# Fitting a minibinder to an arginine-rich site

One arginine, on a loop of the target, meets the starting binder through salt bridges, a hydrogen bond and packing all at once. The target is a pyridoxamine 5'-phosphate oxidase N-terminal domain-containing protein from Actinomycetes, and the binder is a helical miniprotein of 72 residues.

Target sequence: MSTYRVDPGDPDAAYLAFWRERHLCTLTTLRADGSPHVVPVGVTYDPEARIARVITRSGSAKARHVRAAGDVGARVAVCQLEGARWATLEGLGRVYEDRERVAEAERRYAERYGRQPRPNPLRVVIEIELTGALGRG

Starting binder: ELEELIFALKNADDDEDELDMMRIMFEDFIERNASSGGANSPEVIIAKILYAYLEAKADRLQRKYAREARRR

In silico complex, binder last:
Amino acid sequence: MSTYRVDPGDPDAAYLAFWRERHLCTLTTLRADGSPHVVPVGVTYDPEARIARVITRSGSAKARHVRAAGDVGARVAVCQLEGARWATLEGLGRVYEDRERVAEAERRYAERYGRQPRPNPLRVVIEIELTGALGRG
Amino acid sequence: ELEELIFALKNADDDEDELDMMRIMFEDFIERNASSGGANSPEVIIAKILYAYLEAKADRLQRKYAREARRR
């Protein structure tokens, strides 16, 4: 159990490299009834700030689920896997709409995925305040 | 691999950023499999058609959201 635990603020080099490679990720959010909602997303991971970011449109289901938790933050997780490699980041998600945070998320997305996200004036960012990390990169 | 991308496509019809992520994944799939000598395989052909569908869908959503934003 403990052999897969990672400090999200101080990952080893292989774990961090895995998050810098281009991979399809999932985001799990909870519906009002507690059931999981799991959808494909892009993720960027900033260990220094202990934040993971997901860009989405303002009206998406994932954004609604996170907003429903308010300022306390929604329990969320993101995961990616490739063969035997896997990594999960866990934490409290909050939706931000301000241009500065969204623009930073867009820049980080482009850095990881090699493409600017399509222009979307209704884009928001889910910032995940990281409380845990698991896996082996 | 292709089956997982098709599943993601079916669930992303209302979010441009999910569509963009899948577009990237379809491009990666096509590039790897065409480069290894499979350019005419059924999987690569299907992926190219789905990539074109994703492009059209993303264009429609981008125009929709641009109109909504102008009302604000």

Every structure and binding effect described here is a computational prediction, not a measurement.

That arginine is R118, and target R22, R57, K62, R115 and R123 add more positive charge to the site. The binder's second helix supplies acidic side chains and sets M21 against target L24, V41, Y109 and Y113, while its third helix follows the target loop from R118 to L122. Each candidate is made from the best design so far, called the parent, and compared with it.

## N11R+Y65N

In the prediction, N11R+Y65N seems to help binding. Binder Y65, in the third helix, hydrogen-bonds to target R57 and lies against R57 and L122; the smaller asparagine rests on target N120 and L122. In the first helix, N11 has no steady partner, and arginine only grazes target V39 and P40. Neither swap can be credited alone, and both pass into the new parent.

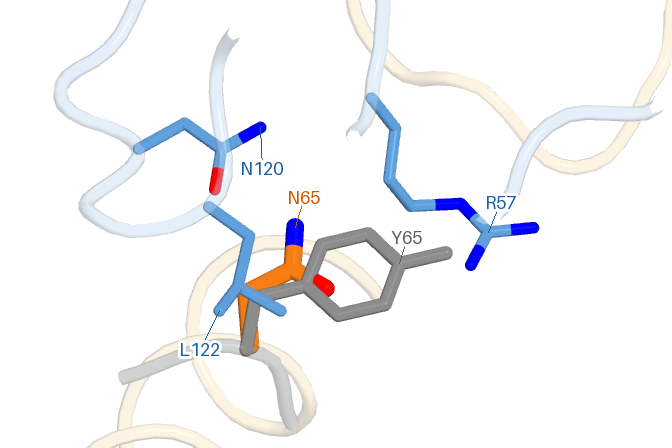
Y65N beside target R57, N120 and L122, with the old side chain gray, the new one orange and target residues blue. Here and below, any dashes link polar atoms that lie close in one sampled model; the text counts only contacts that most of the models share.

## Q62E

The binder with Q62E is expected to bind about as avidly as the parent. In the third helix, a hydrogen bond to target R118 becomes a salt bridge. That arginine already has acidic partners, so another may add little. The swap is not kept.

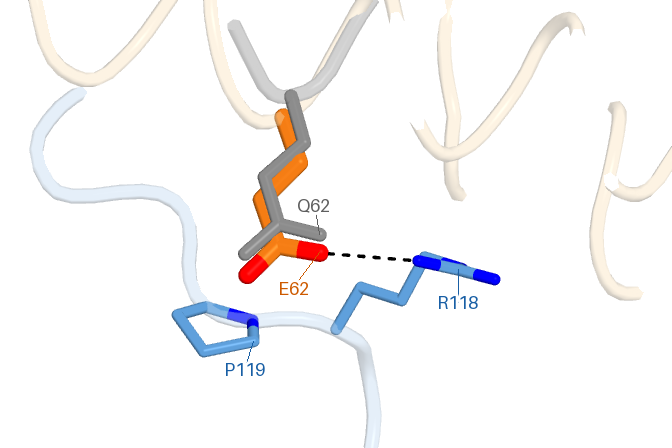
Q62E with target R118 and P119.

## E18W

Taken on its own, E18W appears binding-neutral in the model. This second-helix glutamate touches target V39 and forms a salt bridge with K62, whereas tryptophan leans on target P40. Binder D17 picks up a salt bridge to K62, which may cover the loss. The parent stands.

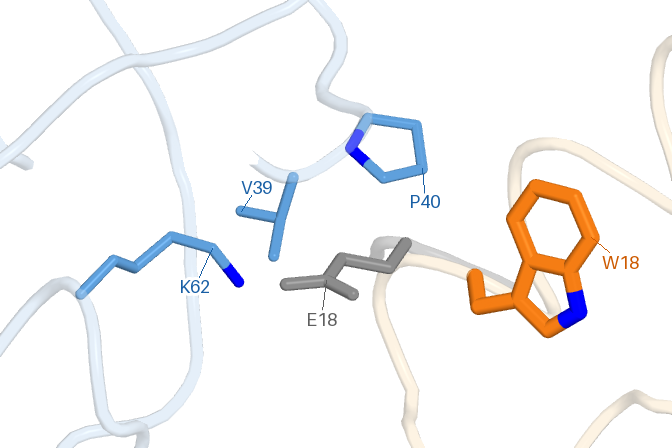
E18W with target V39, P40 and K62.

## D15L+A58Y

The pair D15L+A58Y is predicted to weaken the interaction. Binder D15, in the loop before the second helix, hydrogen-bonds to target T56 and the R57 backbone and pairs with K62. Binder A58, in the third helix, sits against target R118.

The candidate cannot be placed reliably, so its contacts are unknown. Leucine may forfeit the polar bonds, or tyrosine may crowd the arginine. Both swaps are dropped.

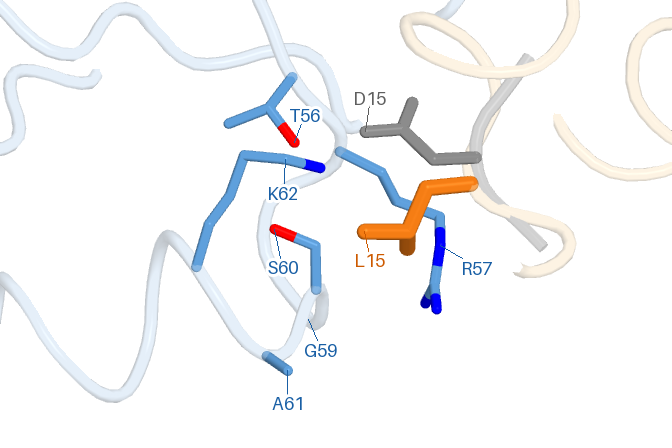
D15L laid onto the parent's pose, near target T56, R57, S60 and K62.

## D28E

Under D28E, the predicted affinity hardly moves. The longer acid keeps the second helix's salt bridge with target R22 and adds some packing against it. A flexible arginine can probably accommodate either length. The parent keeps D28.

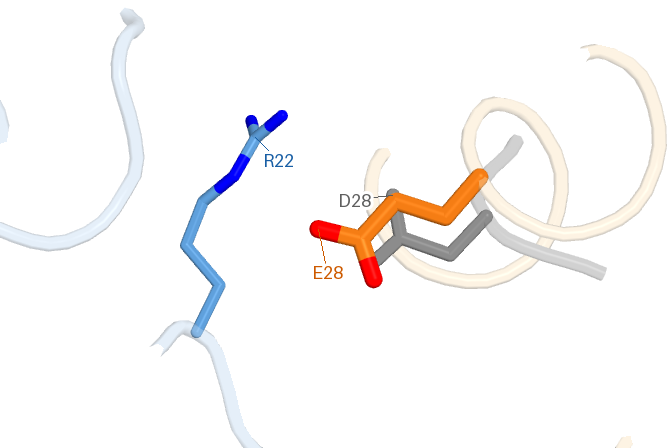
D28E beside target R22.

## E27Q+Q62M

The computed result for E27Q+Q62M is essentially unaltered binding. Neutralizing binder E27, in the second helix, removes its salt bridge with target R115, while M62 trades the hydrogen bond to target R118 for contact with P119. Binder Y51 gains a hydrogen bond to R115, so gains and losses may cancel. Neither swap is kept.

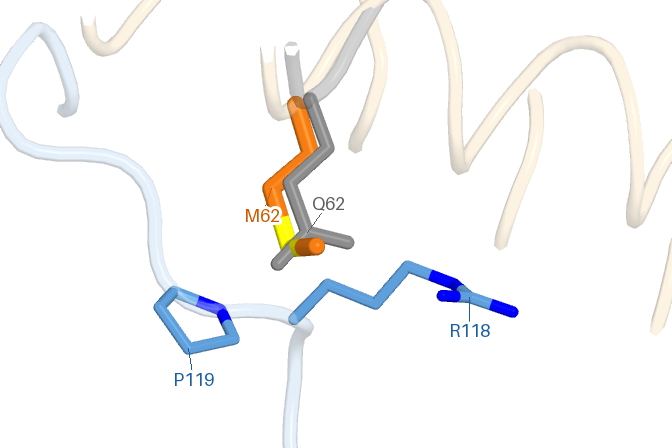
Q62M with target R118 and P119.

## E16S

E16S seems not to matter for predicted binding. In this parent the glutamate, early in the second helix, only brushes target N120 and R123, so serine, still near N120, may have little to lose. Nearby, binder D20 exchanges a hydrogen bond to target Y109 for packing against R118. The parent is unchanged.

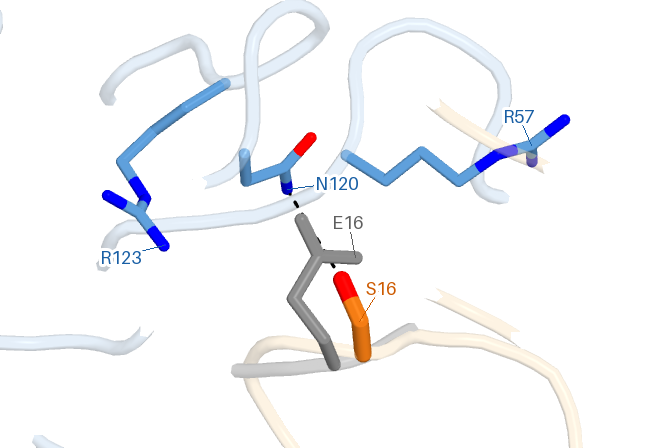
E16S with target R57, N120 and R123.

## E68Q

The binder with E68Q should, by prediction, hold the target about as well as the parent does. Both side chains lie against target L122 from the third helix, suggesting that this contact does not depend on charge. E68 stays.

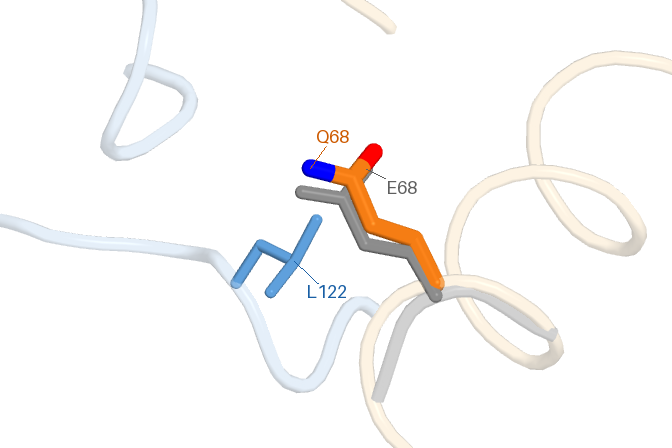
E68Q beside target L122.

## D13E+D28Y

Taken together, D13E+D28Y appears neutral for modelled binding. In the binder's loop, D13 skims target S60, A61 and K62, whereas glutamate hydrogen-bonds to target H37 and touches V39. Tyrosine at 28 gives up the salt bridge with target R22 and scarcely reaches it. One swap may offset the other, or neither may matter much. They are not carried forward.

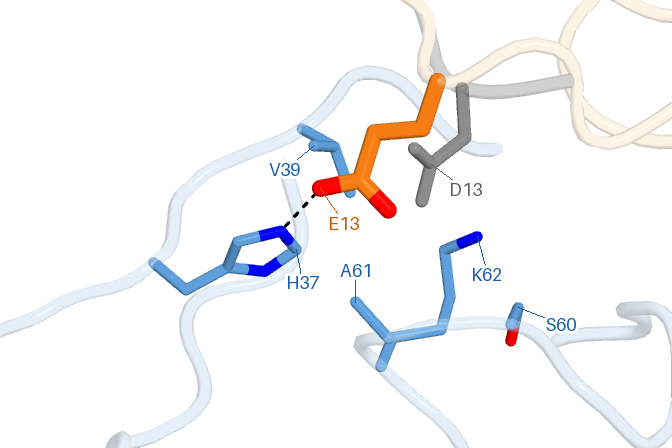
D13E with target H37, V39, S60, A61 and K62.

## A69V

The thing to know about A69V is that it leaves the predicted interaction much as it is. Alanine, late in the third helix, touches target P121, and valine reaches L122 as well. The added nonpolar contact is perhaps too peripheral to count, and the parent keeps alanine.

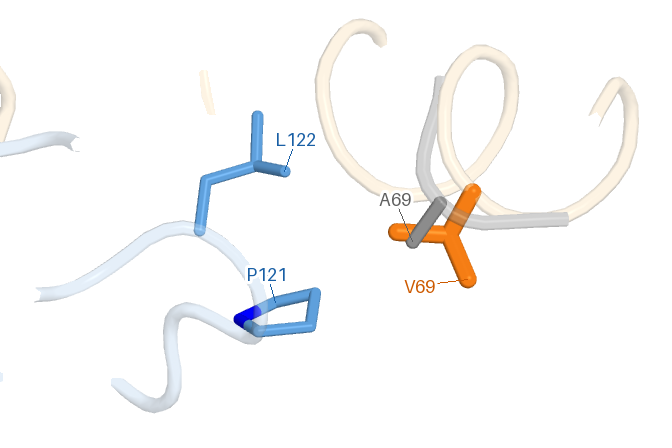
A69V with target P121 and L122.

## D15E

Under D15E, the predicted affinity moves sharply upward. Aspartate engages target T56, K62 and the backbone of R57. Glutamate, one methylene longer, instead forms a salt bridge with the R57 side chain and rests against target S60.

Its neighbors adjust too. Binder A12 meets target P40, D13 hydrogen-bonds to target H37, and D17 shifts its hydrogen bond from the backbone of target T56 to the side chain. Binder D14 loses its backbone bond to R57. The extra reach plausibly lets the whole loop settle better while keeping a negative charge among basic residues. This candidate becomes the parent.

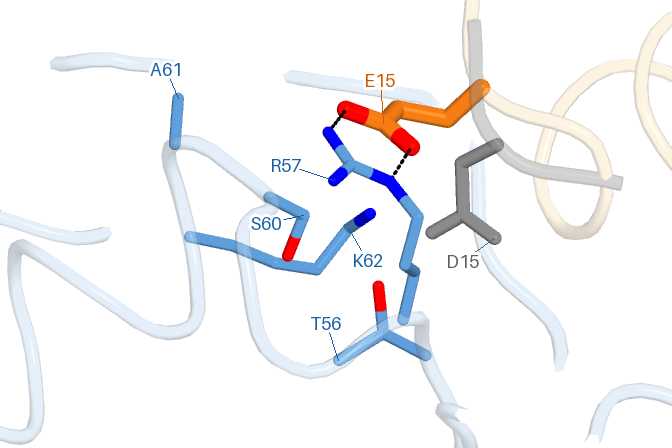
D15E with target T56, R57, S60, A61 and K62.

## M21L

The computation for M21L gives weaker binding. Methionine now lies against target G42, Y109 and Y113; leucine keeps both tyrosines and trades G42 for L24 and V41. Those contacts alone do not explain the decline. The shorter, branched side chain may seat the binder differently, since its loop loses contacts with target P40 and H37. The swap is discarded.

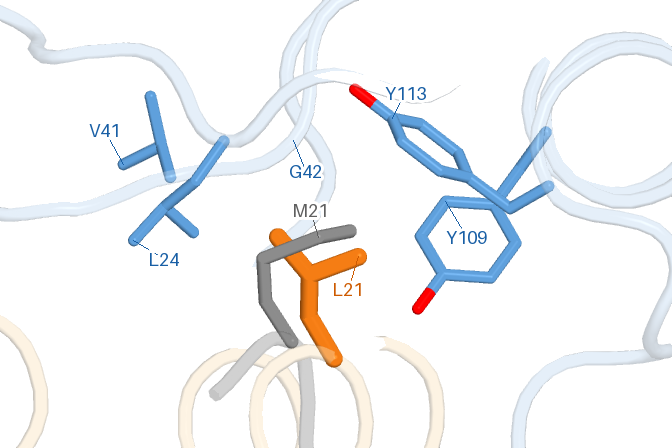
M21L with target L24, V41, G42, Y109 and Y113.

## A8G

A8G seems to hurt predicted binding badly. Alanine, in the first helix, makes only glancing contact with target L24 and P40, and glycine makes no lasting contact. Because glycine favors helices much less than alanine, the cost may lie in the binder's own structure. Consistent with this, the following loop loses contacts with target P40, H37 and S60, although the second helix gains others. The parent retains A8.

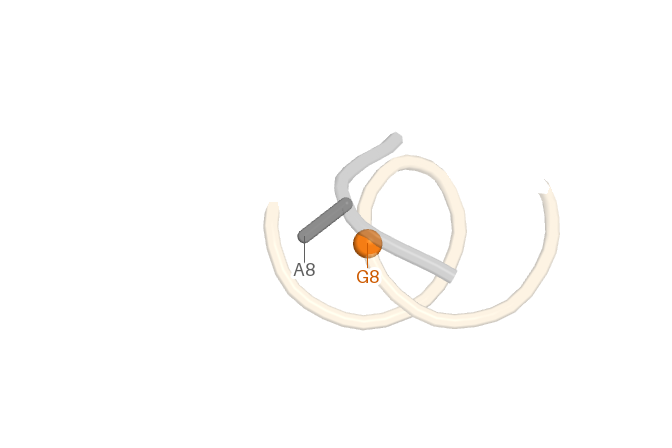
A8G with the old binder laid onto the new pose and no target residue close enough to draw.

## I24K

The binder with I24K is expected to bind far less avidly than the parent. Isoleucine, in the second helix, rests against target Y109 and R115. Lysine loses that packing and brings a positive charge near target R22, while binder M25 parts from target H23 and Y113. Repulsion and lost nonpolar contact probably both contribute. I24 stays.

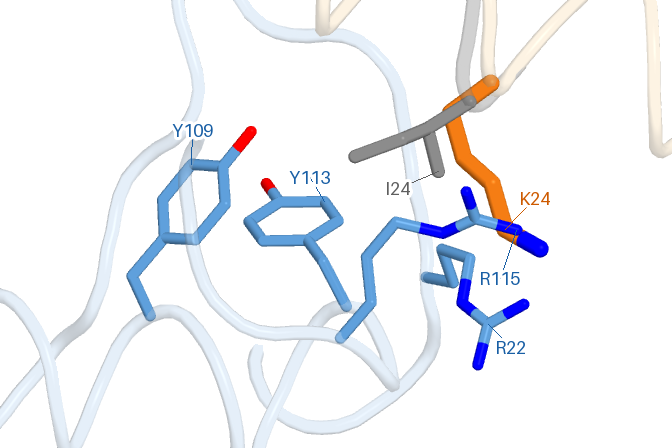
I24K with target R22, Y109, Y113 and R115.

## R72N

On its own, R72N appears to make no real difference to computed binding. The binder's terminal arginine touches target L122, and asparagine finds no stable partner. Chain ends are often mobile, which may make this contact cheap to lose. The parent stands.

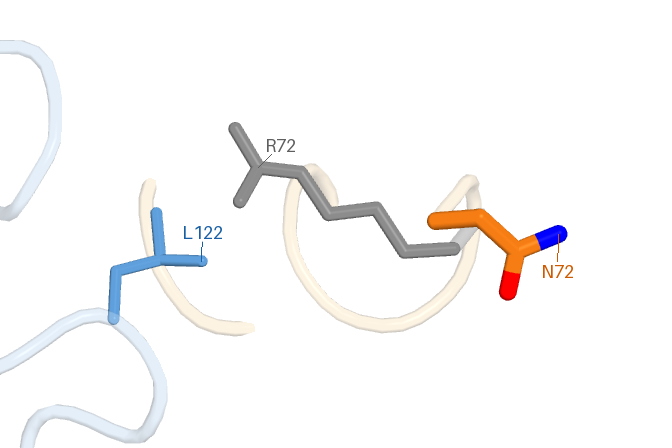
R72N beside target L122.

## E16W+E27W

The pair E16W+E27W greatly weakens the predicted interaction. In the present parent, binder E16 lies against target R118 and forms a salt bridge with R123, while binder E27 pairs with target R115. W16 hydrogen-bonds to the target backbone at R118 and P119 and touches R118 and N120, but W27 hardly reaches R115. Both salt bridges vanish, as does the one from binder D17 to target K62.

Earlier candidates lose either acid without evident cost, although E16 is less engaged in their parent. Bulk, the combined loss of charge or the newer role of E16 could therefore be responsible. Both swaps are dropped.

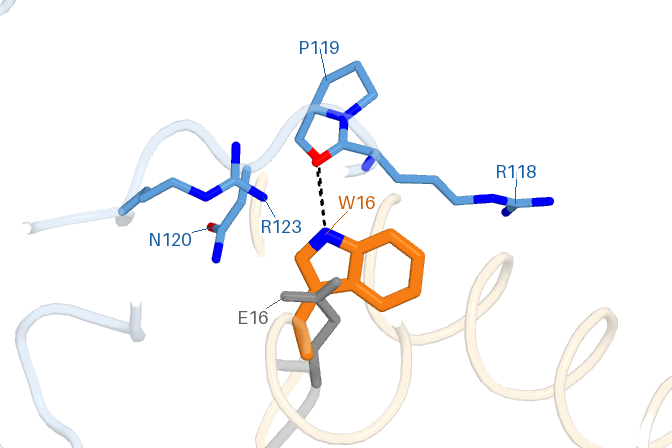
E16W with target R118, P119, N120 and R123.

## M21F

Under M21F, the modelled affinity rises steeply. Phenylalanine keeps methionine's contacts with target G42 and Y113, gives up Y109, and adds L24, C25, P40 and V41. Binder L5 and A8 also close against target L24.

Leucine at this position reaches L24 and V41 too, yet is predicted to bind worse, so hydrophobicity alone seems insufficient. The broad, flat ring probably fills the pocket better than either aliphatic side chain. The swap is kept.

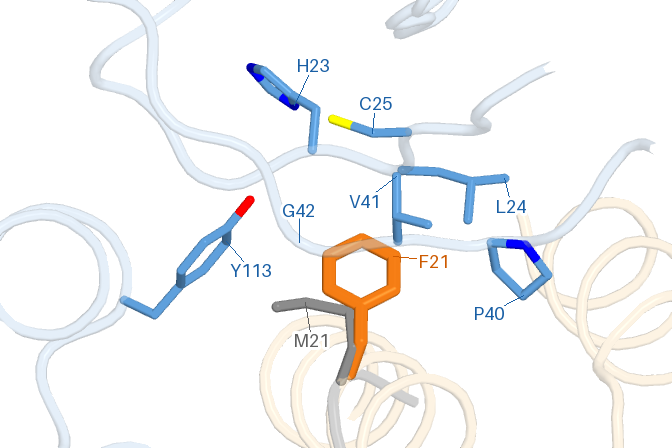
M21F with target L24, C25, P40, V41, G42 and Y113.

## N11R+D15E+M21F+Y65N

The best design overall combines these four swaps. It is predicted to bind far better than the starting binder, and its interface is modelled with confidence.

Final binder: ELEELIFALKRADDEEDELDFMRIMFEDFIERNASSGGANSPEVIIAKILYAYLEAKADRLQRKNAREARRR

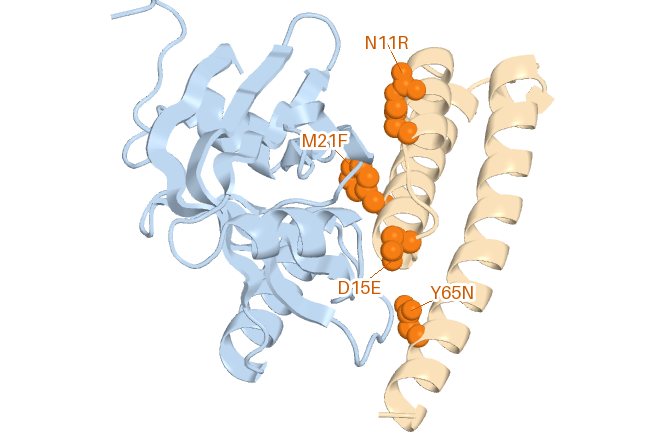
The final complex, with the target pale blue, the binder pale orange and the side chains changed by N11R+D15E+M21F+Y65N as orange spheres.

## What this target wants

The predictions favor a well-filled nonpolar center surrounded by acids. At the center, they prefer phenylalanine at binder position 21, against target L24, C25, P40, V41, G42 and Y113, supported by isoleucine at 24 and alanine at 8. Around it, they prefer glutamate at 15, long enough to pair with target R57. Other binder acids complete the rim: D17 and E18 face target K62, while E16, D20 and D59 face target R118. Binder R11 and N65 are favored as a pair, with their separate roles unresolved.

The predictions disfavor leucine at 21, lysine at 24 and glycine at 8, as well as the combinations D15L+A58Y and E16W+E27W. They are largely indifferent to the swaps tried at binder positions 13, 18, 28, 62, 68, 69 and 72. An isolated extra contact seems to buy little on this surface: the largest predicted gains come from swaps that keep a side chain's acidic or nonpolar character, change its reach or shape, and bring neighboring residues into contact as well.